Interviewer: The target is the response regulatory domain of TtrR, the tetrathionate response regulatory protein of Salmonella typhimurium.

Its sequence is: TIHLLDDDTAVTNACAFLLESLGYDVKCWTQGADFLAQASLYQAGVVLLDMRMPVLDGQGVHDALRQCGSTLAVVFLTGHGDVPMAVEQMKRGAVDFLQKPVSVKPLQAALERAL

The starting nanobody, numbered sequentially along its chain, is: QVQLQESGGGLVQPGSSLRLSCAASGFTFSDYYMHWVRQAPGKGPEWVSNIDDNGRPLNYATSVKGRFSISRDNPSKTLYLQMNSLRPEDSAVYYCARDDSYDEGGGYYFKPFAYRGQGTQVTVSS

In silico complex, binder last:
Amino acid sequence: TIHLLDDDTAVTNACAFLLESLGYDVKCWTQGADFLAQASLYQAGVVLLDMRMPVLDGQGVHDALRQCGSTLAVVFLTGHGDVPMAVEQMKRGAVDFLQKPVSVKPLQAALERAL
Amino acid sequence: QVQLQESGGGLVQPGSSLRLSCAASGFTFSDYYMHWVRQAPGKGPEWVSNIDDNGRPLNYATSVKGRFSISRDNPSKTLYLQMNSLRPEDSAVYYCARDDSYDEGGGYYFKPFAYRGQGTQVTVSS
């Protein structure tokens, strides 16, 4: 299962549709707290994690996953101007990052590394 | 059995408009959110827009926002996509699809398309 965590529903529709078309099951979340409280954090899997979200942003979710020892591989979704923050998250254990809008080839490559 | 039939595509010049239709049968059309998606040769599939069960447009892909308008007519079980200011990059086969997504445990599983038609070709020549 691929978890997709982004508060922007147009972004989640576009990315989730692409993932489904590639044969992945996608579970979508719009709030980091709900994800952290209710997702299966200790199974093998991938989180596609938006960098900027209200209340609990991508860094906050990544920090929480690291603190609880989650086995999920983290791939960040970045907007324009977020590359330095994405590089810092790579130093903190993220597997990869992807610039929005997400396209098929970079997405497949990131998922192959993460799975 | 669920059936979706797209129509209204064609060959047009840049800047033109087209209106696509999707005739639905085999299910209670008014109970479902609906989507338009497209696929150009040699590219991955691209989600375009969705609409709720009452006919309120929900979202558009950034590439089409402001140019395309999704709508539906529940009595006639028909979904529409009005495409204005068409560009060569809009060339694709367009499909409508029923949303089978479901909520689970605070999140939701996105299940856009066990069901789509054969599509309708839109070609915008440059």
């Amino acid at each position: 299962t691929i978890h997709l965590l982004d508060d922007d529903t147009a972004v989640t529709n576009a990315c989730a549709f692409l993932l489904e078309s590639l044969g992945y099951d996608v579970k979508c979340w719009t709030q980091g707290a709900d994800f952290l409280a209710q997702a299966s954090l200790y199974q093998a899997g991938v989180v596609l994690l938006d960098m900027r979200m209200p209340v609990l942003d991508g860094q906050g979710v990544h920090d929480a996953l690291r603190q609880c020892g989650s086995t999920l591989a983290v791939v960040f979704l970045t907007g324009h101007g977020d590359v330095p923050m994405a590089v810092e998250q790579m130093k903190r254990g993220a597997v990869d990052f992807l610039q929005k809008p997400v396209s098929v080839k970079p997405l497949q490559a990131a998922l192959e590394r993460a799975l | 059995q669920v059936q979706l039939q797209e129509s209204g595509g064609g060959l047009v010049q840049p800047g033109s408009s087209l209106r696509l239709s999707c005739a639905a049968s085999g299910f209670t059309f008014s109970d479902y959110y609906m989507h338009w998606v497209r696929q150009a040769p040699g590219k991955g599939p691209e989600w375009v827009s969705n609409i709720d069960d009452n006919g309120r447009p929900l979202n558009y892909a950034t590439s089409v926002k402001g140019r395309f308008s999704i709508s539906r007519d529940n009595p006639s079980k028909t979904l529409y996509l009005q495409m204005n200011s068409l560009r060569p990059e809009d060339s694709a086969v367009y499909y409508c699809a029923r949303d089978d997504s479901y909520d689970e445990g605070g999140g939701y599983y996105f299940k856009p398309f066990a069901y789509r038609g054969q599509g309708t070709q839109v070609t915008v020549s440059s």

All structures here are computed models, and the binding outcomes are predictions drawn from them, not measurements.

Is the Y102D and P112L mutant worse at binding than the start?

Designer: Yes, it is predicted to be far worse. Binder P112 originally rests against target F17, while binder Y102 has no steady contact. The mutant cannot be placed reliably, so neither edit can be singled out. The start remains our reference.

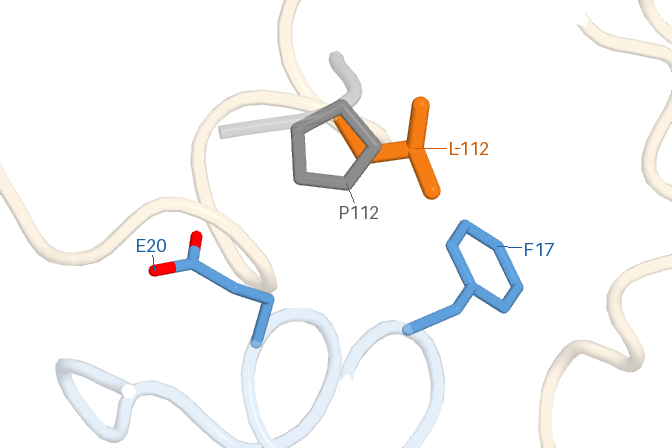
P112L laid onto the earlier pose near target F17 and E20, with the old side chain gray, the new one orange and target residues blue. Dashes in these pictures mark polar contacts in a single prediction; the description keeps to bonds found in a majority of the models.

Interviewer: Is D103Y with F113N neutral for binding?

Designer: No, it is predicted to be beneficial, and this mutant becomes the reference. Binder position 103 makes no steady contact either way, and F113N gives up packing against target F17. The contacts don't explain the gain.

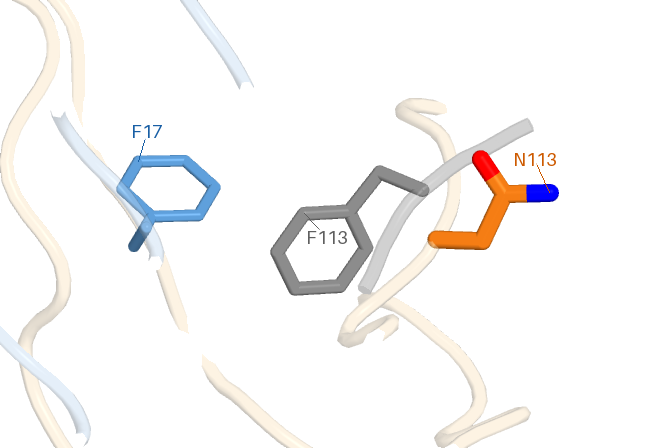
F113N beside target F17.

Interviewer: Is the binder improved by Y109V?

Designer: It appears not; predicted binding worsens. The tyrosine lies against target V26 and K27, while valine reaches only K27. The smaller side chain probably covers this strand less well.

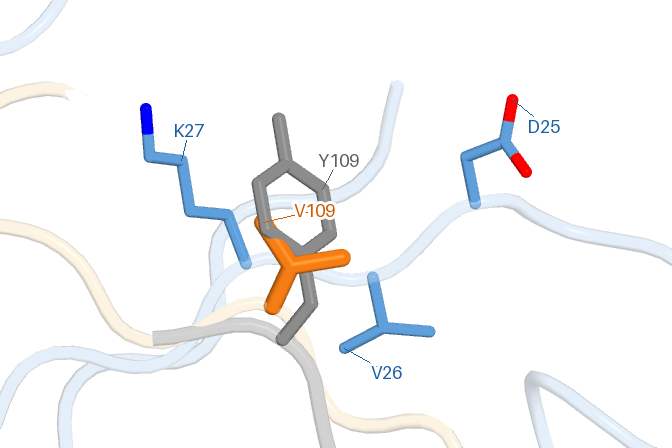
Y109V with target D25, V26 and K27.

Interviewer: Does F110Y hurt binding?

Designer: Yes, severely, in the prediction. The ring keeps its packing against target N13, A16 and F17, and adds contacts including a hydrogen bond to N13's backbone. However, losses elsewhere include binder E104's salt bridge to target K27. Accommodating the hydroxyl may shift the CDR3 loop.

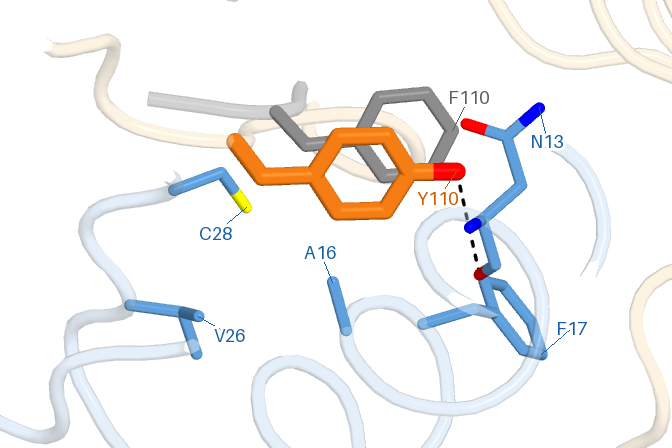
F110Y among target N13, A16, F17, V26 and C28.

Interviewer: How does Y109D with F110Y alter the interaction?

Designer: The predicted interaction is greatly diminished. The original rings cover the target's helix and strand, and the mutant finds no dependable pose. F110Y is damaging alone, so the aspartate's share is unclear.

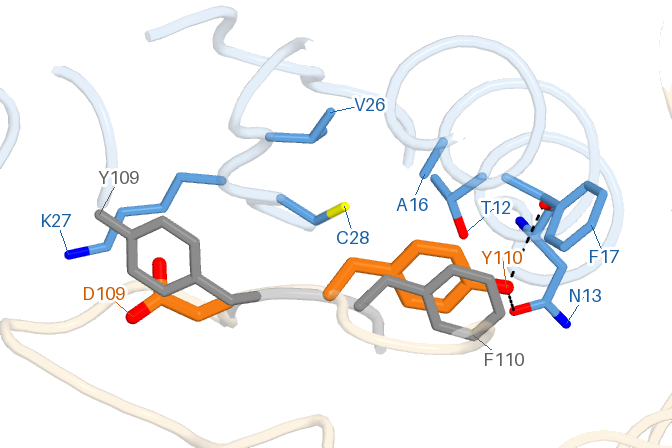
Y109D and F110Y near target N13, F17, V26 and K27.

Interviewer: Is the G107Y mutant worse at binding than the reference?

Designer: Yes, it is computed to be much worse. Binder G107 only grazes target K27, C28 and W29, and tyrosine leaves the pose uncertain. There may be no room for a ring, or the loop may need glycine's flexibility.

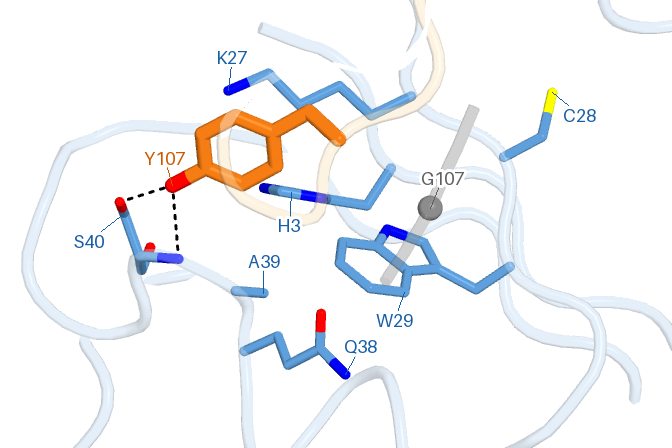
G107Y near target K27, C28, W29 and Q38.

Interviewer: Is G105K with K111E a neutral change?

Designer: No, it is predicted to be highly detrimental. Binder G105 sits at the fringe of the interface, while binder K111 forms a salt bridge with target E20. Reversing that charge plausibly causes repulsion, but with paired edits and no reliable pose, the cause stays open.

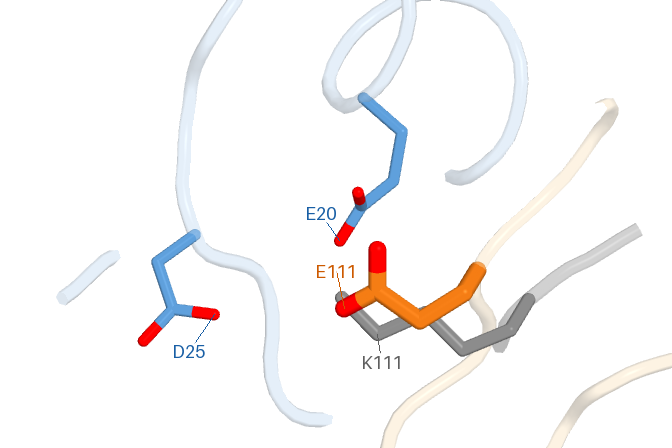
K111E laid onto the earlier pose beside target E20 and D25.

Interviewer: Does Y108F improve the binder?

Designer: It appears not; modelled binding worsens sharply. Binder Y108 packs against target C28, and their backbones share a hydrogen bond. Phenylalanine could in principle do both, yet no convincing pose emerges. These contacts don't account for the drop.

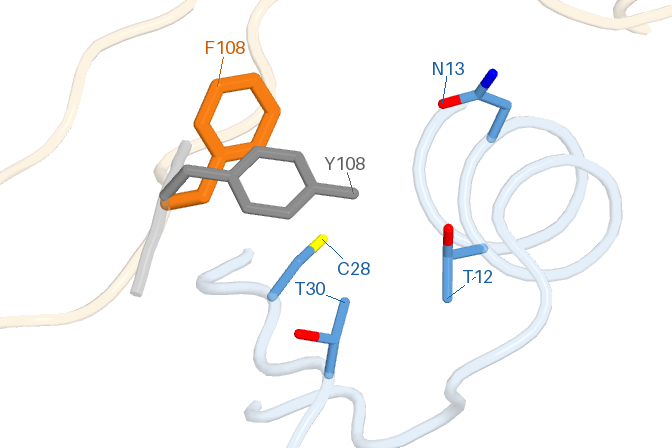
Y108F with target T12, N13, C28 and T30.

Interviewer: Does E104D with F110Y hurt binding?

Designer: Yes, it is predicted to hurt badly. Binder E104 holds target K27 through a salt bridge and a backbone hydrogen bond, but the mutant's contacts cannot be assigned. Aspartate has less reach, though F110Y alone could explain the loss.

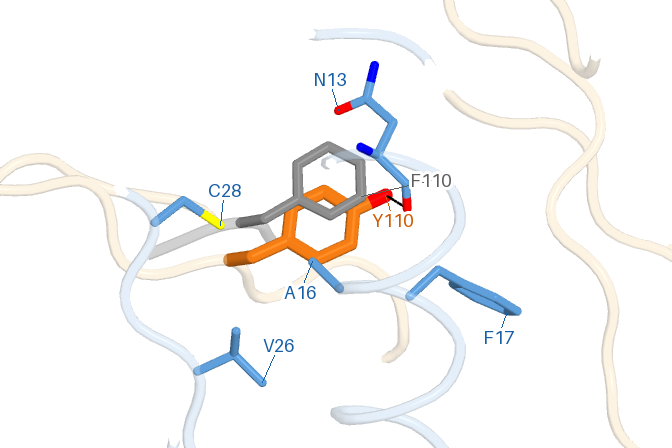
F110Y near target N13, A16, F17, V26 and C28.

Interviewer: What does N50L do to the interaction?

Designer: It diminishes it, according to the model. Either residue at this CDR2 position only brushes target N13. Elsewhere, binder N59 trades packing for a hydrogen bond with target T9, and binder K111 loses packing against target E20, so the effect may be indirect.

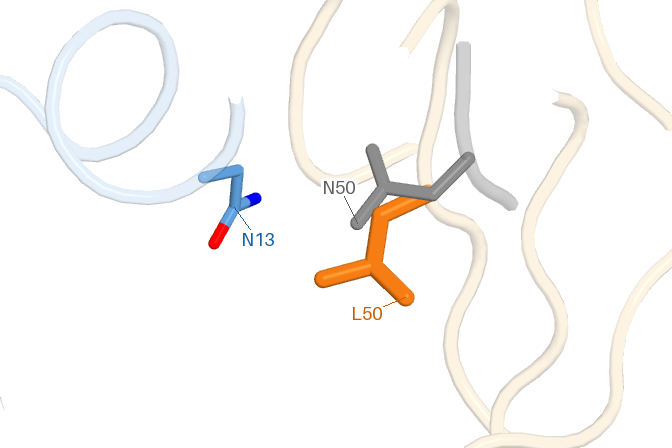
N50L beside target N13.

Interviewer: Does the G107Y and Y109Q mutant bind worse than the reference?

Designer: Yes, far worse, by prediction. It replaces both the glycine skimming the target's strand and the ring lying on target V26 and K27, and has no trustworthy pose. G107Y does similar harm alone, leaving glutamine's effect unknown.

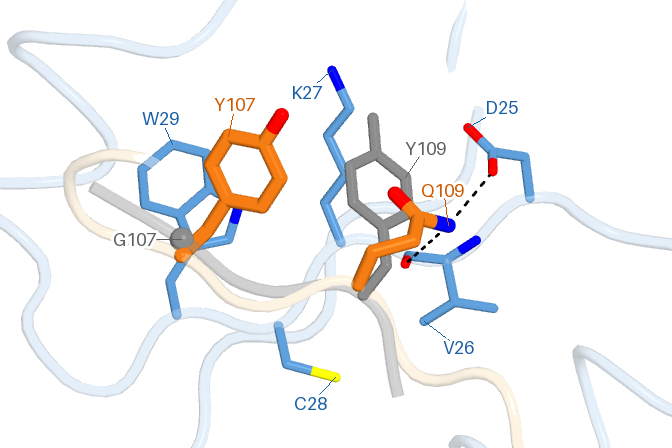
G107Y and Y109Q along target residues D25 to W29.

Interviewer: Is P112I neutral as far as binding goes?

Designer: No, it brings a large predicted benefit and becomes the reference. Isoleucine keeps proline's packing against target F17 and adds a backbone hydrogen bond to target E20, plausibly through the amide hydrogen that proline lacks. Binder N113 now hydrogen-bonds to that glutamate too, and binder F110 pairs backbones with target V26.

These gains apparently outweigh losses that include binder K111's salt bridge to target E20. Leucine also has an amide hydrogen, so the earlier P112L result may reflect its different shape or the accompanying Y102D.

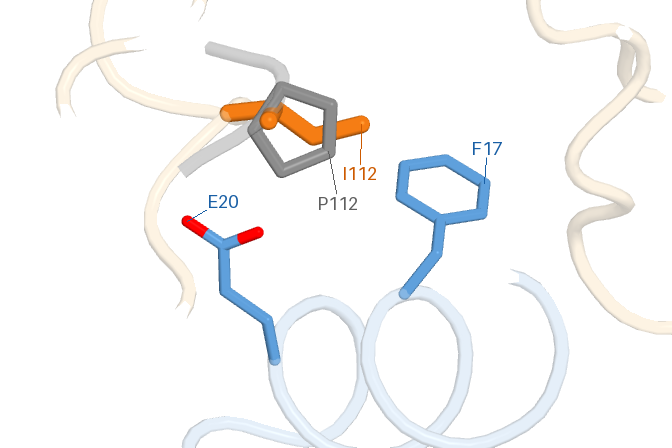
P112I with target F17 and E20.

Interviewer: Is this binder improved by E104Y?

Designer: It appears not; computed binding worsens. Tyrosine keeps the backbone hydrogen bond to target K27 but loses the salt bridge, suggesting that the charge matters. Binder N113 also loses contacts with target F17 and E20.

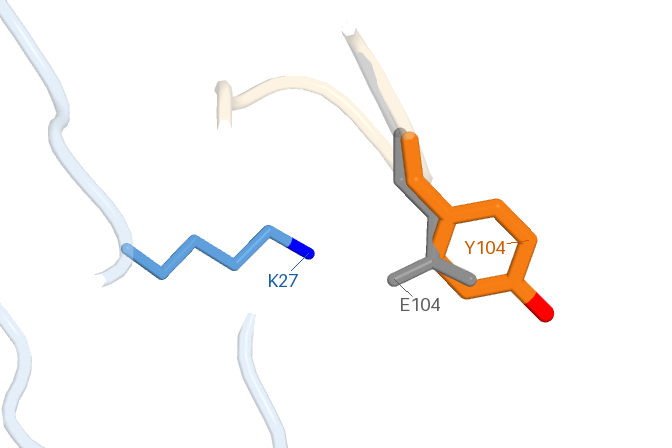
E104Y beside target K27.

Interviewer: Does Y109E hurt binding?

Designer: Yes, it is expected to. Glutamate still packs against target K27 and adds a salt bridge to it, but binder E104 loses its own. The acids may be competing for the same lysine.

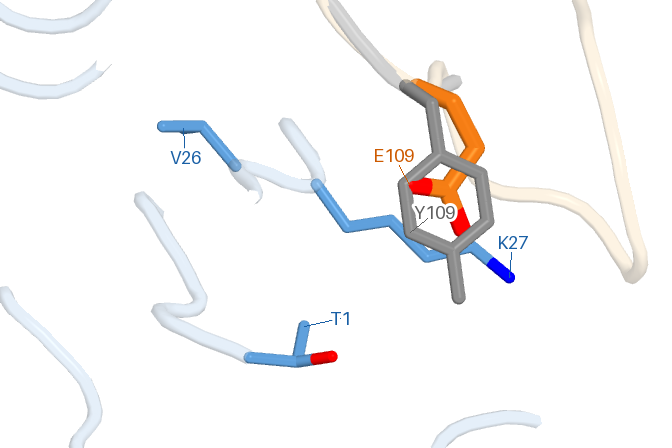
Y109E with target T1, V26 and K27.

Interviewer: How does G105A alter the interaction?

Designer: It leaves the predicted interaction essentially unaltered, so the reference stays. Glycine grazes target W29 and Q38, and alanine adds only a light touch on target K27. A methyl group seems to fit without contributing much.

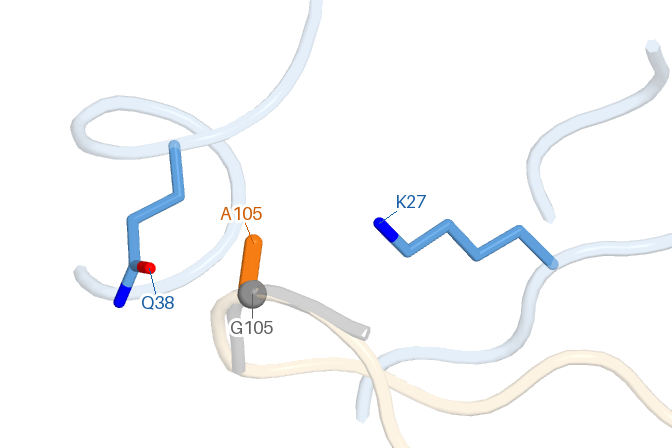
G105A near target K27 and Q38.

Interviewer: Is the G105N and Y109F mutant worse at binding than the reference?

Designer: No, the predictions are comparable, and neither edit is kept. Asparagine stays peripheral, while phenylalanine retains packing against target K27 and also reaches target V26. This suggests that the ring at binder position 109 matters more than its hydroxyl.

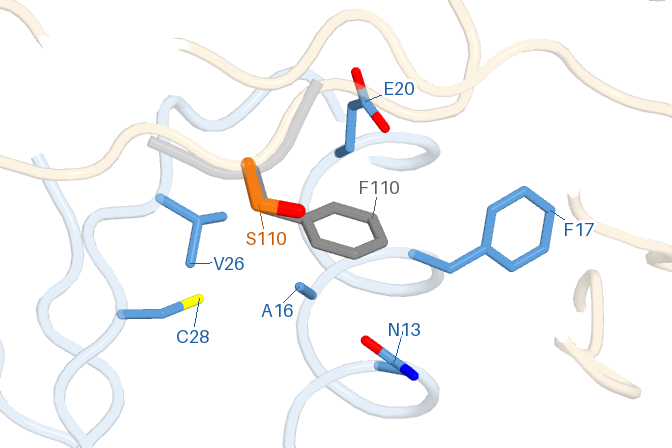
F110S, an edit from a separate mutant, among target N13, A16, F17 and V26.

Interviewer: Against that same reference, is G107M with F110S neutral?

Designer: No, it is predicted to be strongly detrimental. Serine removes the ring that sits on target N13, A16 and F17, while methionine adds bulk beside the target's strand. No reliable pose remains, and either edit could be responsible.

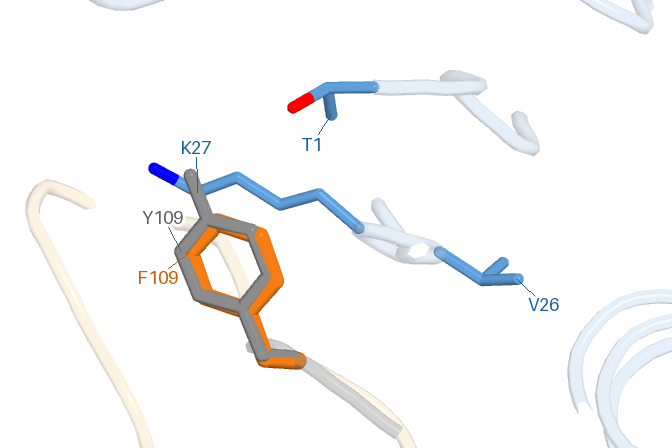
Y109F, from the mutant pairing it with G105N, beside target T1, V26 and K27.

Interviewer: Does Y108A improve the binder?

Designer: It appears not; predicted binding worsens. Alanine keeps the backbone pairing with target C28 but loses the ring's packing there, and binder N113 loses contacts with target F17 and E20. Lost packing may contribute, but it cannot explain why Y108F does so poorly against the earlier reference.

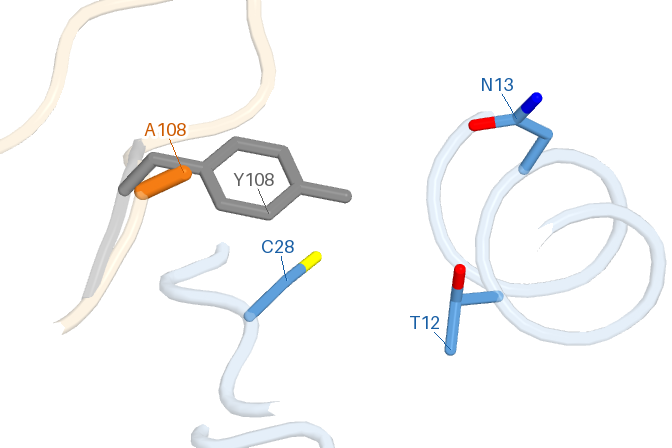
Y108A with target T12, N13 and C28.

Interviewer: Which design is best overall?

Designer: The one carrying D103Y, P112I and F113N, which has a confidently modelled interface and is predicted to bind far better than the start.

Its sequence is: QVQLQESGGGLVQPGSSLRLSCAASGFTFSDYYMHWVRQAPGKGPEWVSNIDDNGRPLNYATSVKGRFSISRDNPSKTLYLQMNSLRPEDSAVYYCARDDSYYEGGGYYFKINAYRGQGTQVTVSS

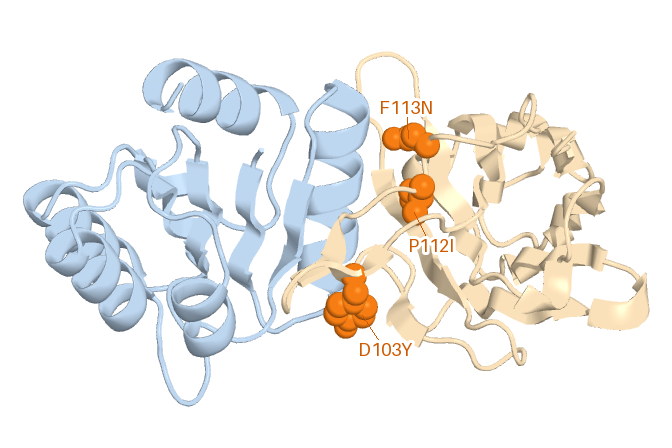
The whole final complex, with the target pale blue, the binder pale orange and side chains that differ from the start as orange spheres.

Interviewer: What does this target want from a binder?

Designer: The predictions favor hydrophobic cover around target F17, supplied by binder framework residues V37, P45 and W47 together with F110 and I112 in CDR3. Binder N59 packs against target T9 and A10 on the same helix.

They also favor backbone hydrogen bonds, from binder Y108 and F110 to target C28 and V26, and from binder I112 and N113 to target E20. Charges complete the fit, with an acid at binder 104 facing target K27 and a lysine at binder 111 facing target D25.

Within the binder, the preferred residues are glycine at 107, tyrosine at 108, an aromatic ring at 109 and phenylalanine at 110, while 105 tolerates alanine or asparagine. The predictions argue against bulk at 107, tyrosine at 110, leucine at 50, a competing acid at 109 and removing the charge at 104.